Researcher: The target is a saccharopine dehydrogenase NADP binding domain-containing protein from Bacillales: MMKQDIVVVGGYGHVGGQICKMLGDVYPGRVYAAGRRLEQAESFCQTMNGKVKPLQLTADESVDWQWLERTKLVIMCIDQESPAFARKCLMNGTHYMDISAKGSFLSQLEKLNAESCEATGVLSVGLALV

The starting design is an 83-residue minibinder: GREFYALVILPDGRAFQVEVEVDDDGVTVEFSEPIDENEPVIAIVKVEDEDGESEVFAERIPRPTPESFERFVERALREFRRR

Predicted structure:
């Protein structure tokens, strides 16, 4: 099965929701608004005309490997303390994009990206006003 | 100038970073990967001020060139500063 899906973790929050809406218009039916609370993901997706689907997901190393096999890109919109979820994405060949990472967590992601690995690289995004 | 990254998502779902520099003369964009200017993209940038307030801007760019990205980032910065 080819990787086609885009999973936005924190996808029913302010930032993630804006991203889901835009991506749902471009990739209808392939975008998932993901997070720990299924009911909130479902409520958000009710306004999306089927373009964005809900997904209950805990962003840690317990993530179901089978849905990762269908997932081309994860966009992370919530804060994390460990790179374990990102590592699992990269080990599965899933591209990982983080728009929330700051401080020591950002440094951990950069270390993971700098290591030789078989997956797509780890990206960081944001206008850092240094 | 200040340097940061914008995210680009291609029609086939691939994603990569675009380097952005902002100074008094404006916004300069450099692509680290070849981009087909005939393939529309989704561009995403997060703007954050010194107080930690931030906002995400996203736009479909029909013809992705350094100039069209520069204009996108300039609009995002202008909108952020108005708030």
């Amino acid at each position: 099965m080819m990787k086609q899906d885009i999973v936005v973790v924190g996808g029913y929050g302010h930032v993630g929701g804006q991203i889901c809406k835009m991506l749902g218009d471009v990739y209808p039916g392939r975008v998932y608004a993901a997070g720990r609370r299924l009911e909130q993901a479902e409520s958000f997706c009710q306004t999306m005309n089927g373009k964005v689907k809900p997904l209950q997901l805990t962003a840690d190393e317990s993530v179901d490997w089978q849905w990762l096999e269908r997932t081309k890109l994860v966009i992370m919109c919530i804060d994390q303390e460990s790179p374990a979820f990102a590592r699992k994405c990269l080990m599965n060949g899933t591209h990982y994009m983080d728009i929330s990472a700051k401080g020591s967590f950002l440094s951990q992601l950069e270390k993971l990206n700098a290591e030789s690995c078989e997956a797509t690289g780890v990206l960081s995004v944001g206008l850092a006003l240094v | 100038g200040r340097e940061f990254y914008a995210l680009v998502i291609l029609p086939d779902g691939r994603a990569f970073q675009v380097e952005v520099e902002v100074d008094d003369d404006g916004v300069t964009v450099e692509f680290s990967e070849p981009i087909d200017e005939n393939e529309p993209v989704i561009a995403i940038v997060k703007v954050e001020d010194e107080d930690g307030e931030s906002e995400v801007f996203a736009e479909r760019i029909p013809r992705p060139t350094p100039e069209s990205f520069e204009r996108f980032v300039e609009r995002a910065l202008r909108e952020f500063r108005r708030r």

Where do they meet?

Modeller: The binder's strands cover a largely hydrophobic site that includes the target's helical Val15, Ile19, Met22 and Leu23, its strand residues Leu73 and Met97, and the stretch from Leu123 to Leu129. All structures and binding effects here are computed, not measured. Each step is compared with the baseline, the best design so far.

Researcher: The first substitution is Q17M, in the binder's second strand. Gln17 only grazes target residues Val122 to Ser124.

Modeller: It is a poorer predicted binder, with no reliable placement on the target. Perhaps the polar amide suits this spot, but such faint contacts explain little.

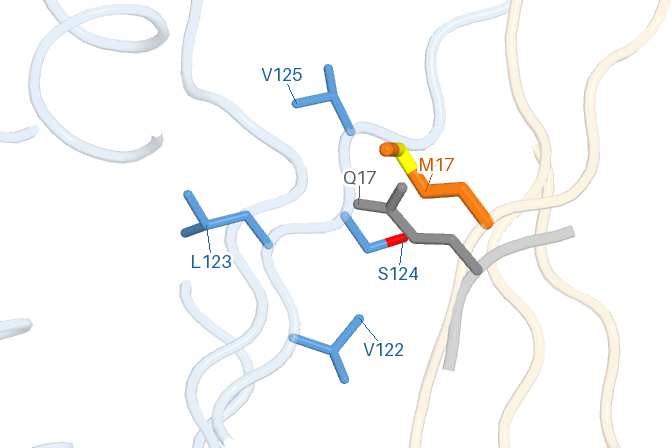
Q17M near target Val122 to Val125, with the old side chain gray, the new one orange and the target blue. Only one of the repeated predictions is pictured each time, with dashes for its possible hydrogen bonds; only those that persist from model to model count as bonds in the text.

Researcher: What about R14K with E48P? Arg14 brushes target Lys72, and Glu48 forms a salt bridge with target Lys102.

Modeller: The pair ranks lower, and the binding arrangement becomes uncertain. Proline removes a charge and could disturb the fourth strand, but neither substitution is isolated.

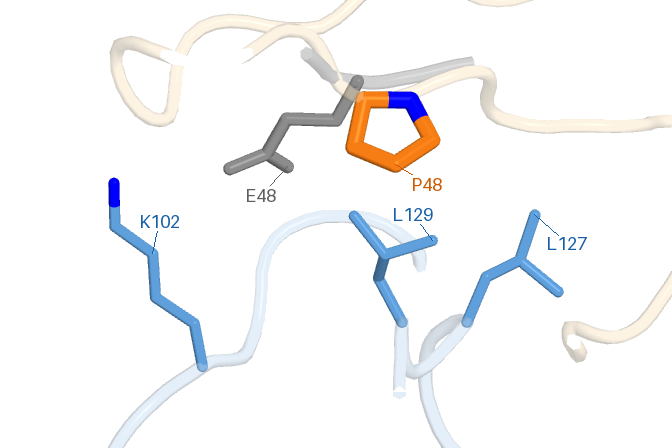
E48P beside target Lys102, Leu127 and Leu129.

Researcher: And L7F? Leu7, in the first strand, rests against target Met97, Leu123 and Val125.

Modeller: This is expected to be a stronger binder and becomes the baseline. Phe7 contacts target Met97, Ile99 and Val122 to Ser124, while binder Gln17 gains a hydrogen bond to the target's Leu123 backbone. The broader ring probably covers more hydrophobic surface.

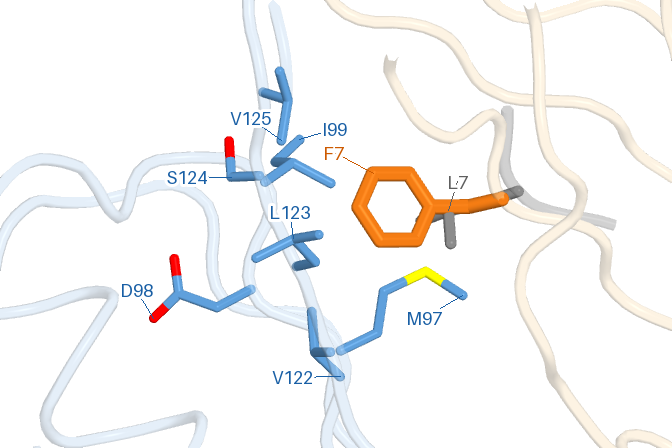
L7F among target Met97, Ile99 and Val122 to Val125.

Researcher: How do F16N, E59T and R60I fare together? Phe16 has no lasting target contact. In the fifth strand, Glu59 and Arg60 skim target Met22, and Arg60 also Val26.

Modeller: They rank far lower, without a dependable model of the complex. Losing Phe16 might weaken the binder's own fold, though the contacts cannot identify the cause.

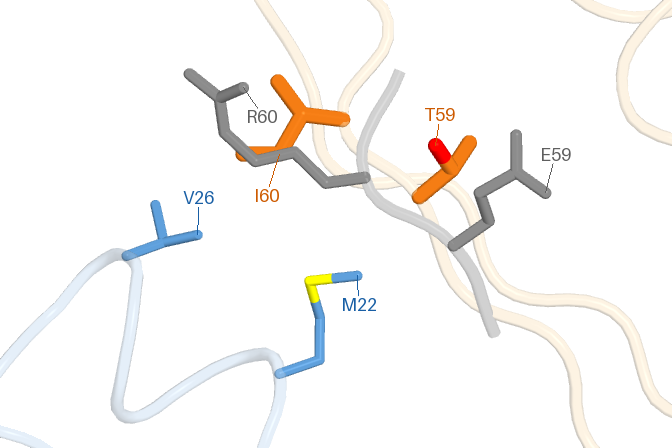
R60I and E59T near target Met22 and Val26.

Researcher: Take I42Q, E48I and E50M. Ile42, in the fourth strand, leans on target Leu23 and Val26. Glu48 and the loop residue Glu50 lightly touch the region around target Leu129.

Modeller: The result is expected to be a much weaker binder, and its position is unresolved. A polar glutamine against a hydrophobic helix face is a plausible cause, but the others may contribute.

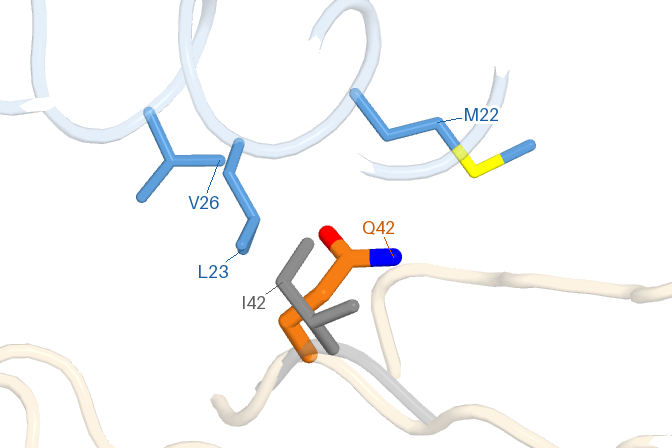
I42Q facing target Met22, Leu23 and Val26.

Researcher: What of A15P with E19R, both in the second strand? Ala15 touches target Leu73, and Glu19 makes no steady contact.

Modeller: They are predicted to boost binding, and both enter the baseline. Pro15 reaches target His95 as well as Leu73, and binder Glu48 gains a backbone hydrogen bond with target Val130, though Gln17 loses its bond. Proline's ring may fit more snugly, but Arg19, still without steady contact, could help indirectly.

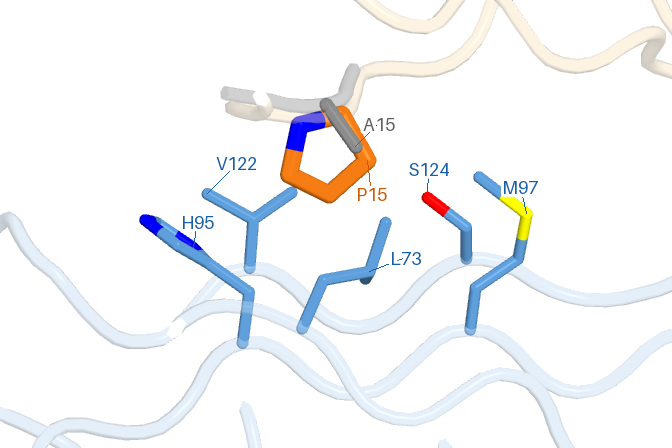
A15P beside target Leu73, His95 and Met97.

Researcher: And I42V? Ile42 now lies against target Met22, Leu23 and Val26.

Modeller: It ranks about level, so the baseline stays. Valine keeps all three partners, suggesting that a slightly smaller hydrophobic side chain suffices.

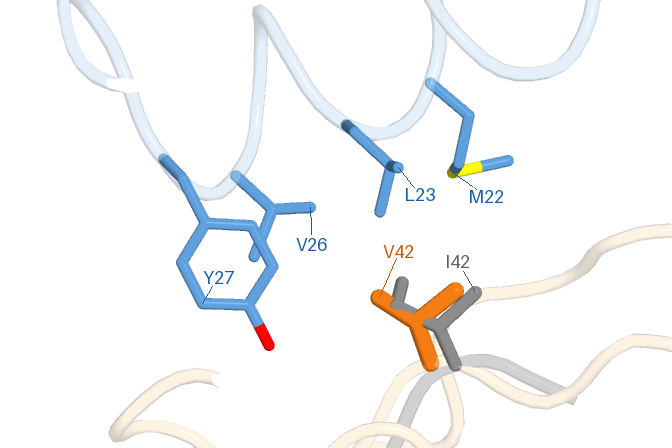
I42V against target Met22, Leu23 and Val26.

Researcher: Consider F7M with E50K. Phe7 covers target Met97, Ile99 and Ser124 to Gly126, while Glu50 grazes target Val130.

Modeller: Predicted binding hardly moves, and neither is kept. Met7 contacts target Met97 and Val122 to Ser124, and Lys50 settles against Val130. Flexible, hydrophobic methionine seems an adequate substitute here.

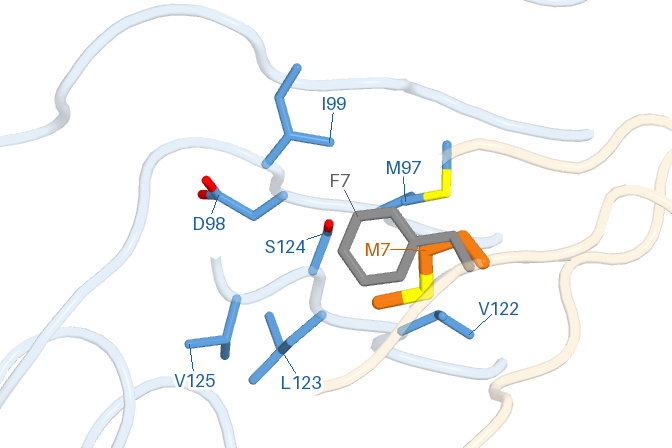
F7M among target Met97, Ile99 and Val122 to Val125.

Researcher: What does Q17F do? Gln17 currently rests on target Ser124.

Modeller: It is predicted to diminish binding. Phe17 loses that contact and only brushes target Val122. Together with Q17M, this suggests that the position prefers a polar end to a hydrophobic one.

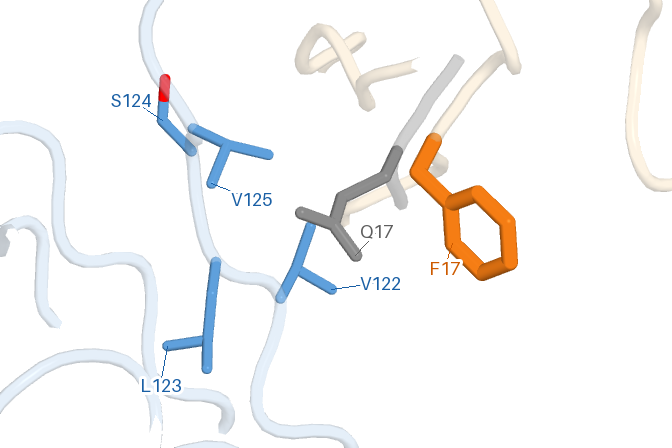
Q17F near target Val122 to Val125.

Researcher: How about P11F with V56H? Pro11, in a loop, hydrogen-bonds through its backbone to target Tyr27. Val56, in the fifth strand, touches target Val15.

Modeller: That design ranks lower. Phe11 keeps the bond and adds target Val26, while His56 touches target Val15 and Ile99. Losing proline's rigidity or putting polar histidine among hydrophobic residues may outweigh the added contact.

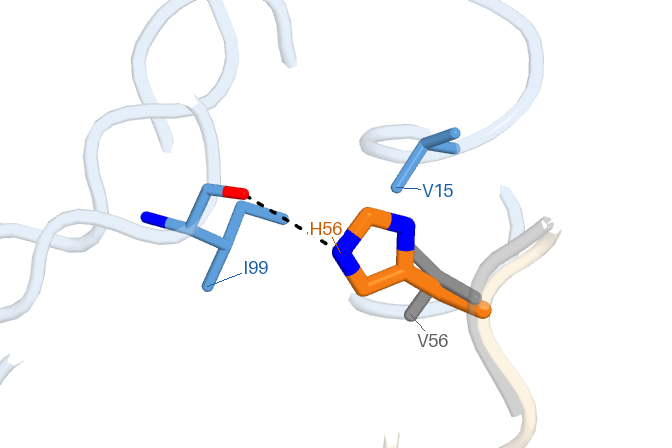
V56H beside target Val15 and Ile99.

Researcher: And F7L with E48P? Phe7 sits on the target's Met97 and Ile99 patch. Glu48 has its salt bridge to target Lys102 and its backbone bond to Val130.

Modeller: The ranking is essentially unchanged, so the baseline holds. Pro48 has no steady contact, Leu7 retains target Met97, and binder Tyr5 gains hydrogen bonds with target Ser124 and Val125. These may compensate, and the salt bridge appears dispensable here.

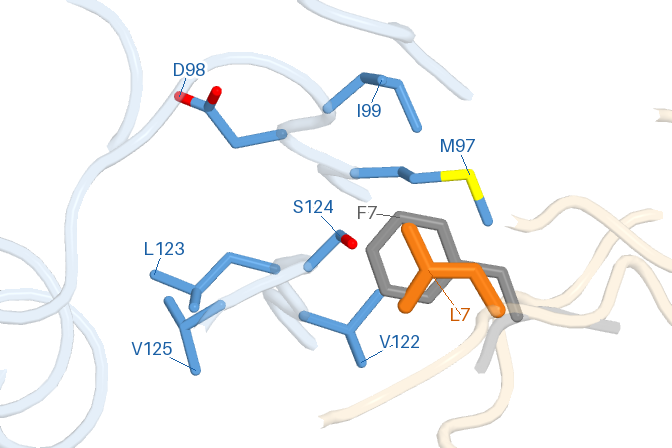
F7L among target Met97, Ile99 and Val122 to Val125.

Researcher: What if F7L comes alone, replacing that same ring over target Met97 and Ile99?

Modeller: It is a comparable predicted binder and is not adopted. Leu7 contacts target Met97 and Val122 to Ser124, while binder Tyr5 and Pro15 pick up contacts. Phenylalanine's earlier advantage apparently depends on context, fading once A15P and E19R are present.

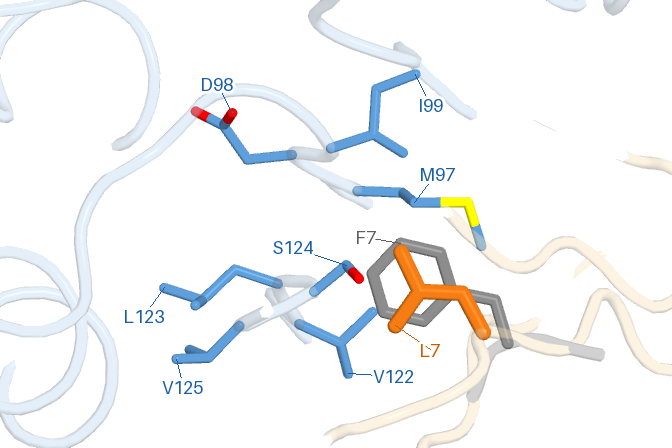
F7L near target Met97, Ile99 and Leu123.

Researcher: What happens with K46E? Lys46, in the fourth strand, hydrogen-bonds to the backbone of target Ile99 and lies against Leu127.

Modeller: It is expected to be a weaker binder. Glu46 makes only a backbone hydrogen bond with target Leu127. Its carboxylate cannot donate a hydrogen bond to a backbone carbonyl as lysine does, which likely explains the loss.

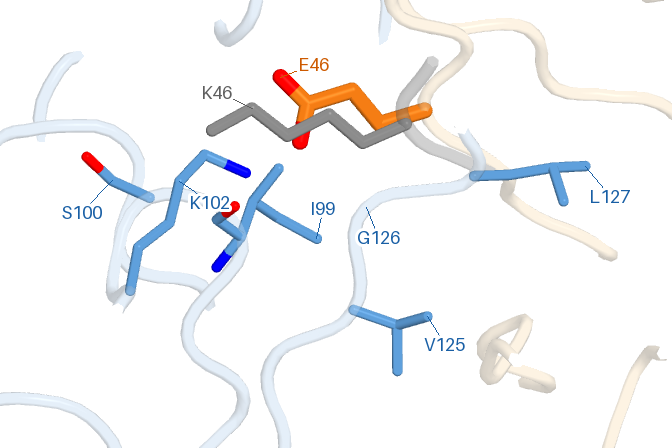
K46E near target Ile99, Lys102 and Leu127.

Researcher: And Y5R, in the first strand? Tyr5 just reaches target Leu127.

Modeller: It ranks much the same and is left out. Arg5 forms a salt bridge with target Glu110, but the cost of shedding water may offset that attraction.

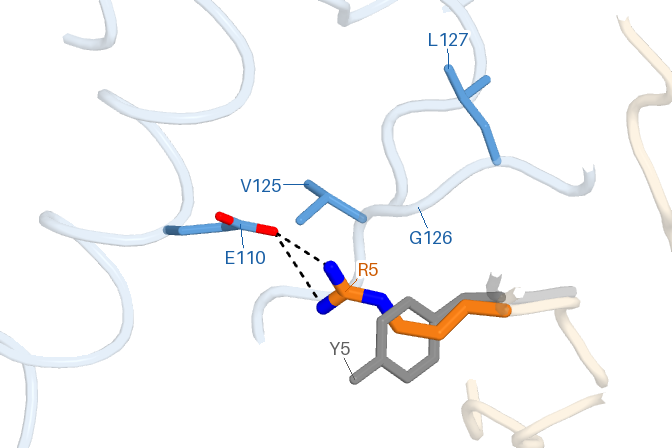
Y5R near target Glu110 and Val125 to Leu127.

Researcher: What about K46F, replacing the lysine that engages target Ile99 and Leu127?

Modeller: It is a far poorer predicted binder, with no trustworthy placement. Phenylalanine also lacks a side-chain hydrogen-bond donor, and its bulk may crowd the site.

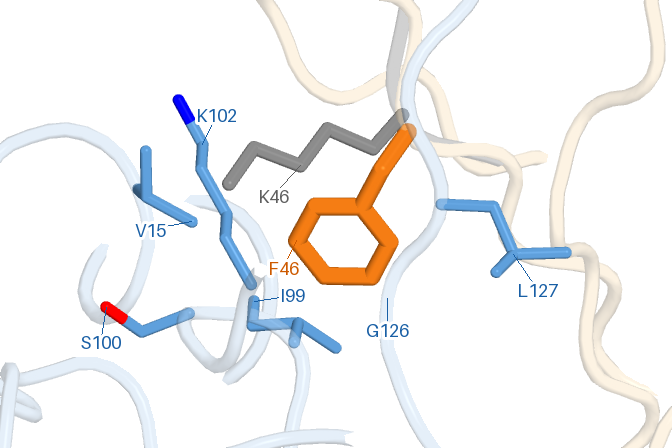
K46F laid onto the earlier design's pose, near target Ile99, Lys102 and Leu127.

Researcher: Take Y5F, F7L and P15V together. Tyr5 grazes target Leu127, Phe7 covers the Met97 patch, and Pro15 touches target Leu73 and His95.

Modeller: They are predicted to diminish binding sharply. Phe5 skims target Val125 and Gly126, Leu7 contacts Met97, Leu123 and Val125, and Val15 trades target His95 for Met97. Since F7L alone is neutral, losing the proline or the tyrosine hydroxyl is the likelier cause, perhaps in combination.

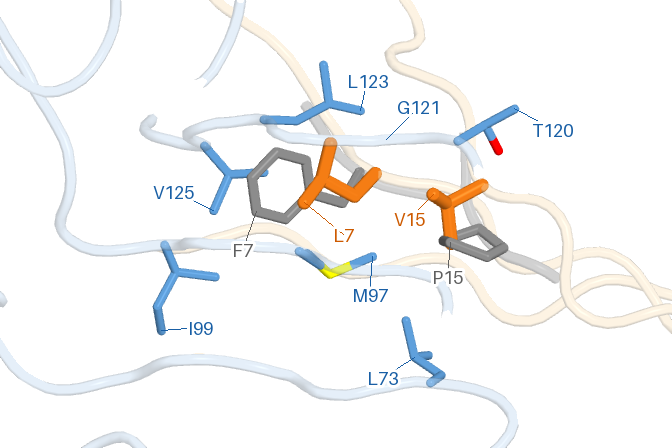
F7L and P15V near target Leu73, Met97, Leu123 and Val125.

Researcher: And E48M? Glu48 still pairs with target Lys102 and the Val130 backbone.

Modeller: Predicted binding is about equal, and the baseline remains. Met48 rests on target Leu127 and makes a backbone hydrogen bond with Ala128, plausibly replacing what is lost.

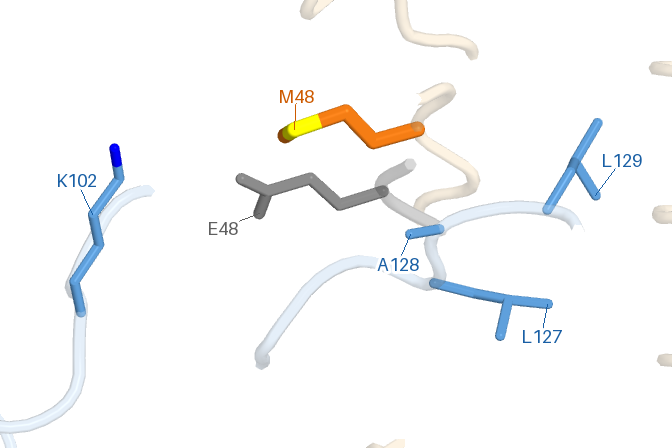
E48M beside target Lys102 and Leu127 to Leu129.

Researcher: How do Q17R, I42V and A58L fare? Gln17 touches target Ser124, Ile42 meets target Met22, Leu23 and Val26, and Ala58, in the fifth strand, touches target Met22.

Modeller: The combination ranks higher, and all three are kept. Arg17 forms a salt bridge with target Glu110 and contacts Val122, Val42 keeps the same partners, and Leu58 spans target Gln18, Ile19 and Met22. I42V alone is neutral, so the gain probably comes from the charge pair, fuller helix coverage or both.

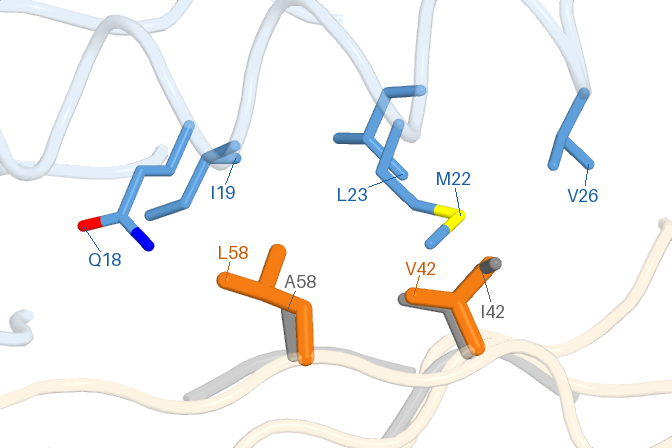
I42V and A58L against target Gln18, Ile19, Met22, Leu23 and Val26.

Researcher: Which design is best overall?

Modeller: The one carrying L7F, A15P, Q17R, E19R, I42V and A58L: GREFYAFVILPDGRPFRVRVEVDDDGVTVEFSEPIDENEPVVAIVKVEDEDGESEVFLERIPRPTPESFERFVERALREFRRR

It is a far better predicted binder than the start, with a confidently modelled interface.

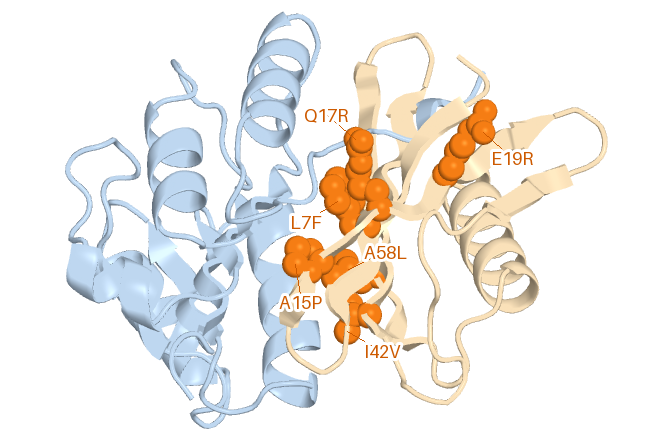
The final complex, target pale blue and binder pale orange, with side chains that differ from the start as orange spheres.

Researcher: So what does this target want from a binder?

Modeller: The predictions favor hydrophobic coverage with selected polar contacts. Binder position 7 suits phenylalanine over target Met97 and Ile99, though leucine or methionine can serve in some contexts. Binder Ile9 and Pro15 cover target Leu73, while isoleucine or valine at 42, Val56 and Leu58 line the target helix. Binder Lys46 should keep its hydrogen bond to the target's Ile99 backbone, and position 17 appears to want a polar end, such as arginine reaching target Glu110. Position 48 is fairly tolerant.

Avoid methionine or phenylalanine at 17 and glutamate or phenylalanine at 46. Polar residues at 42 or 56 and replacing Pro15 also look risky, although that evidence comes only from combined substitutions.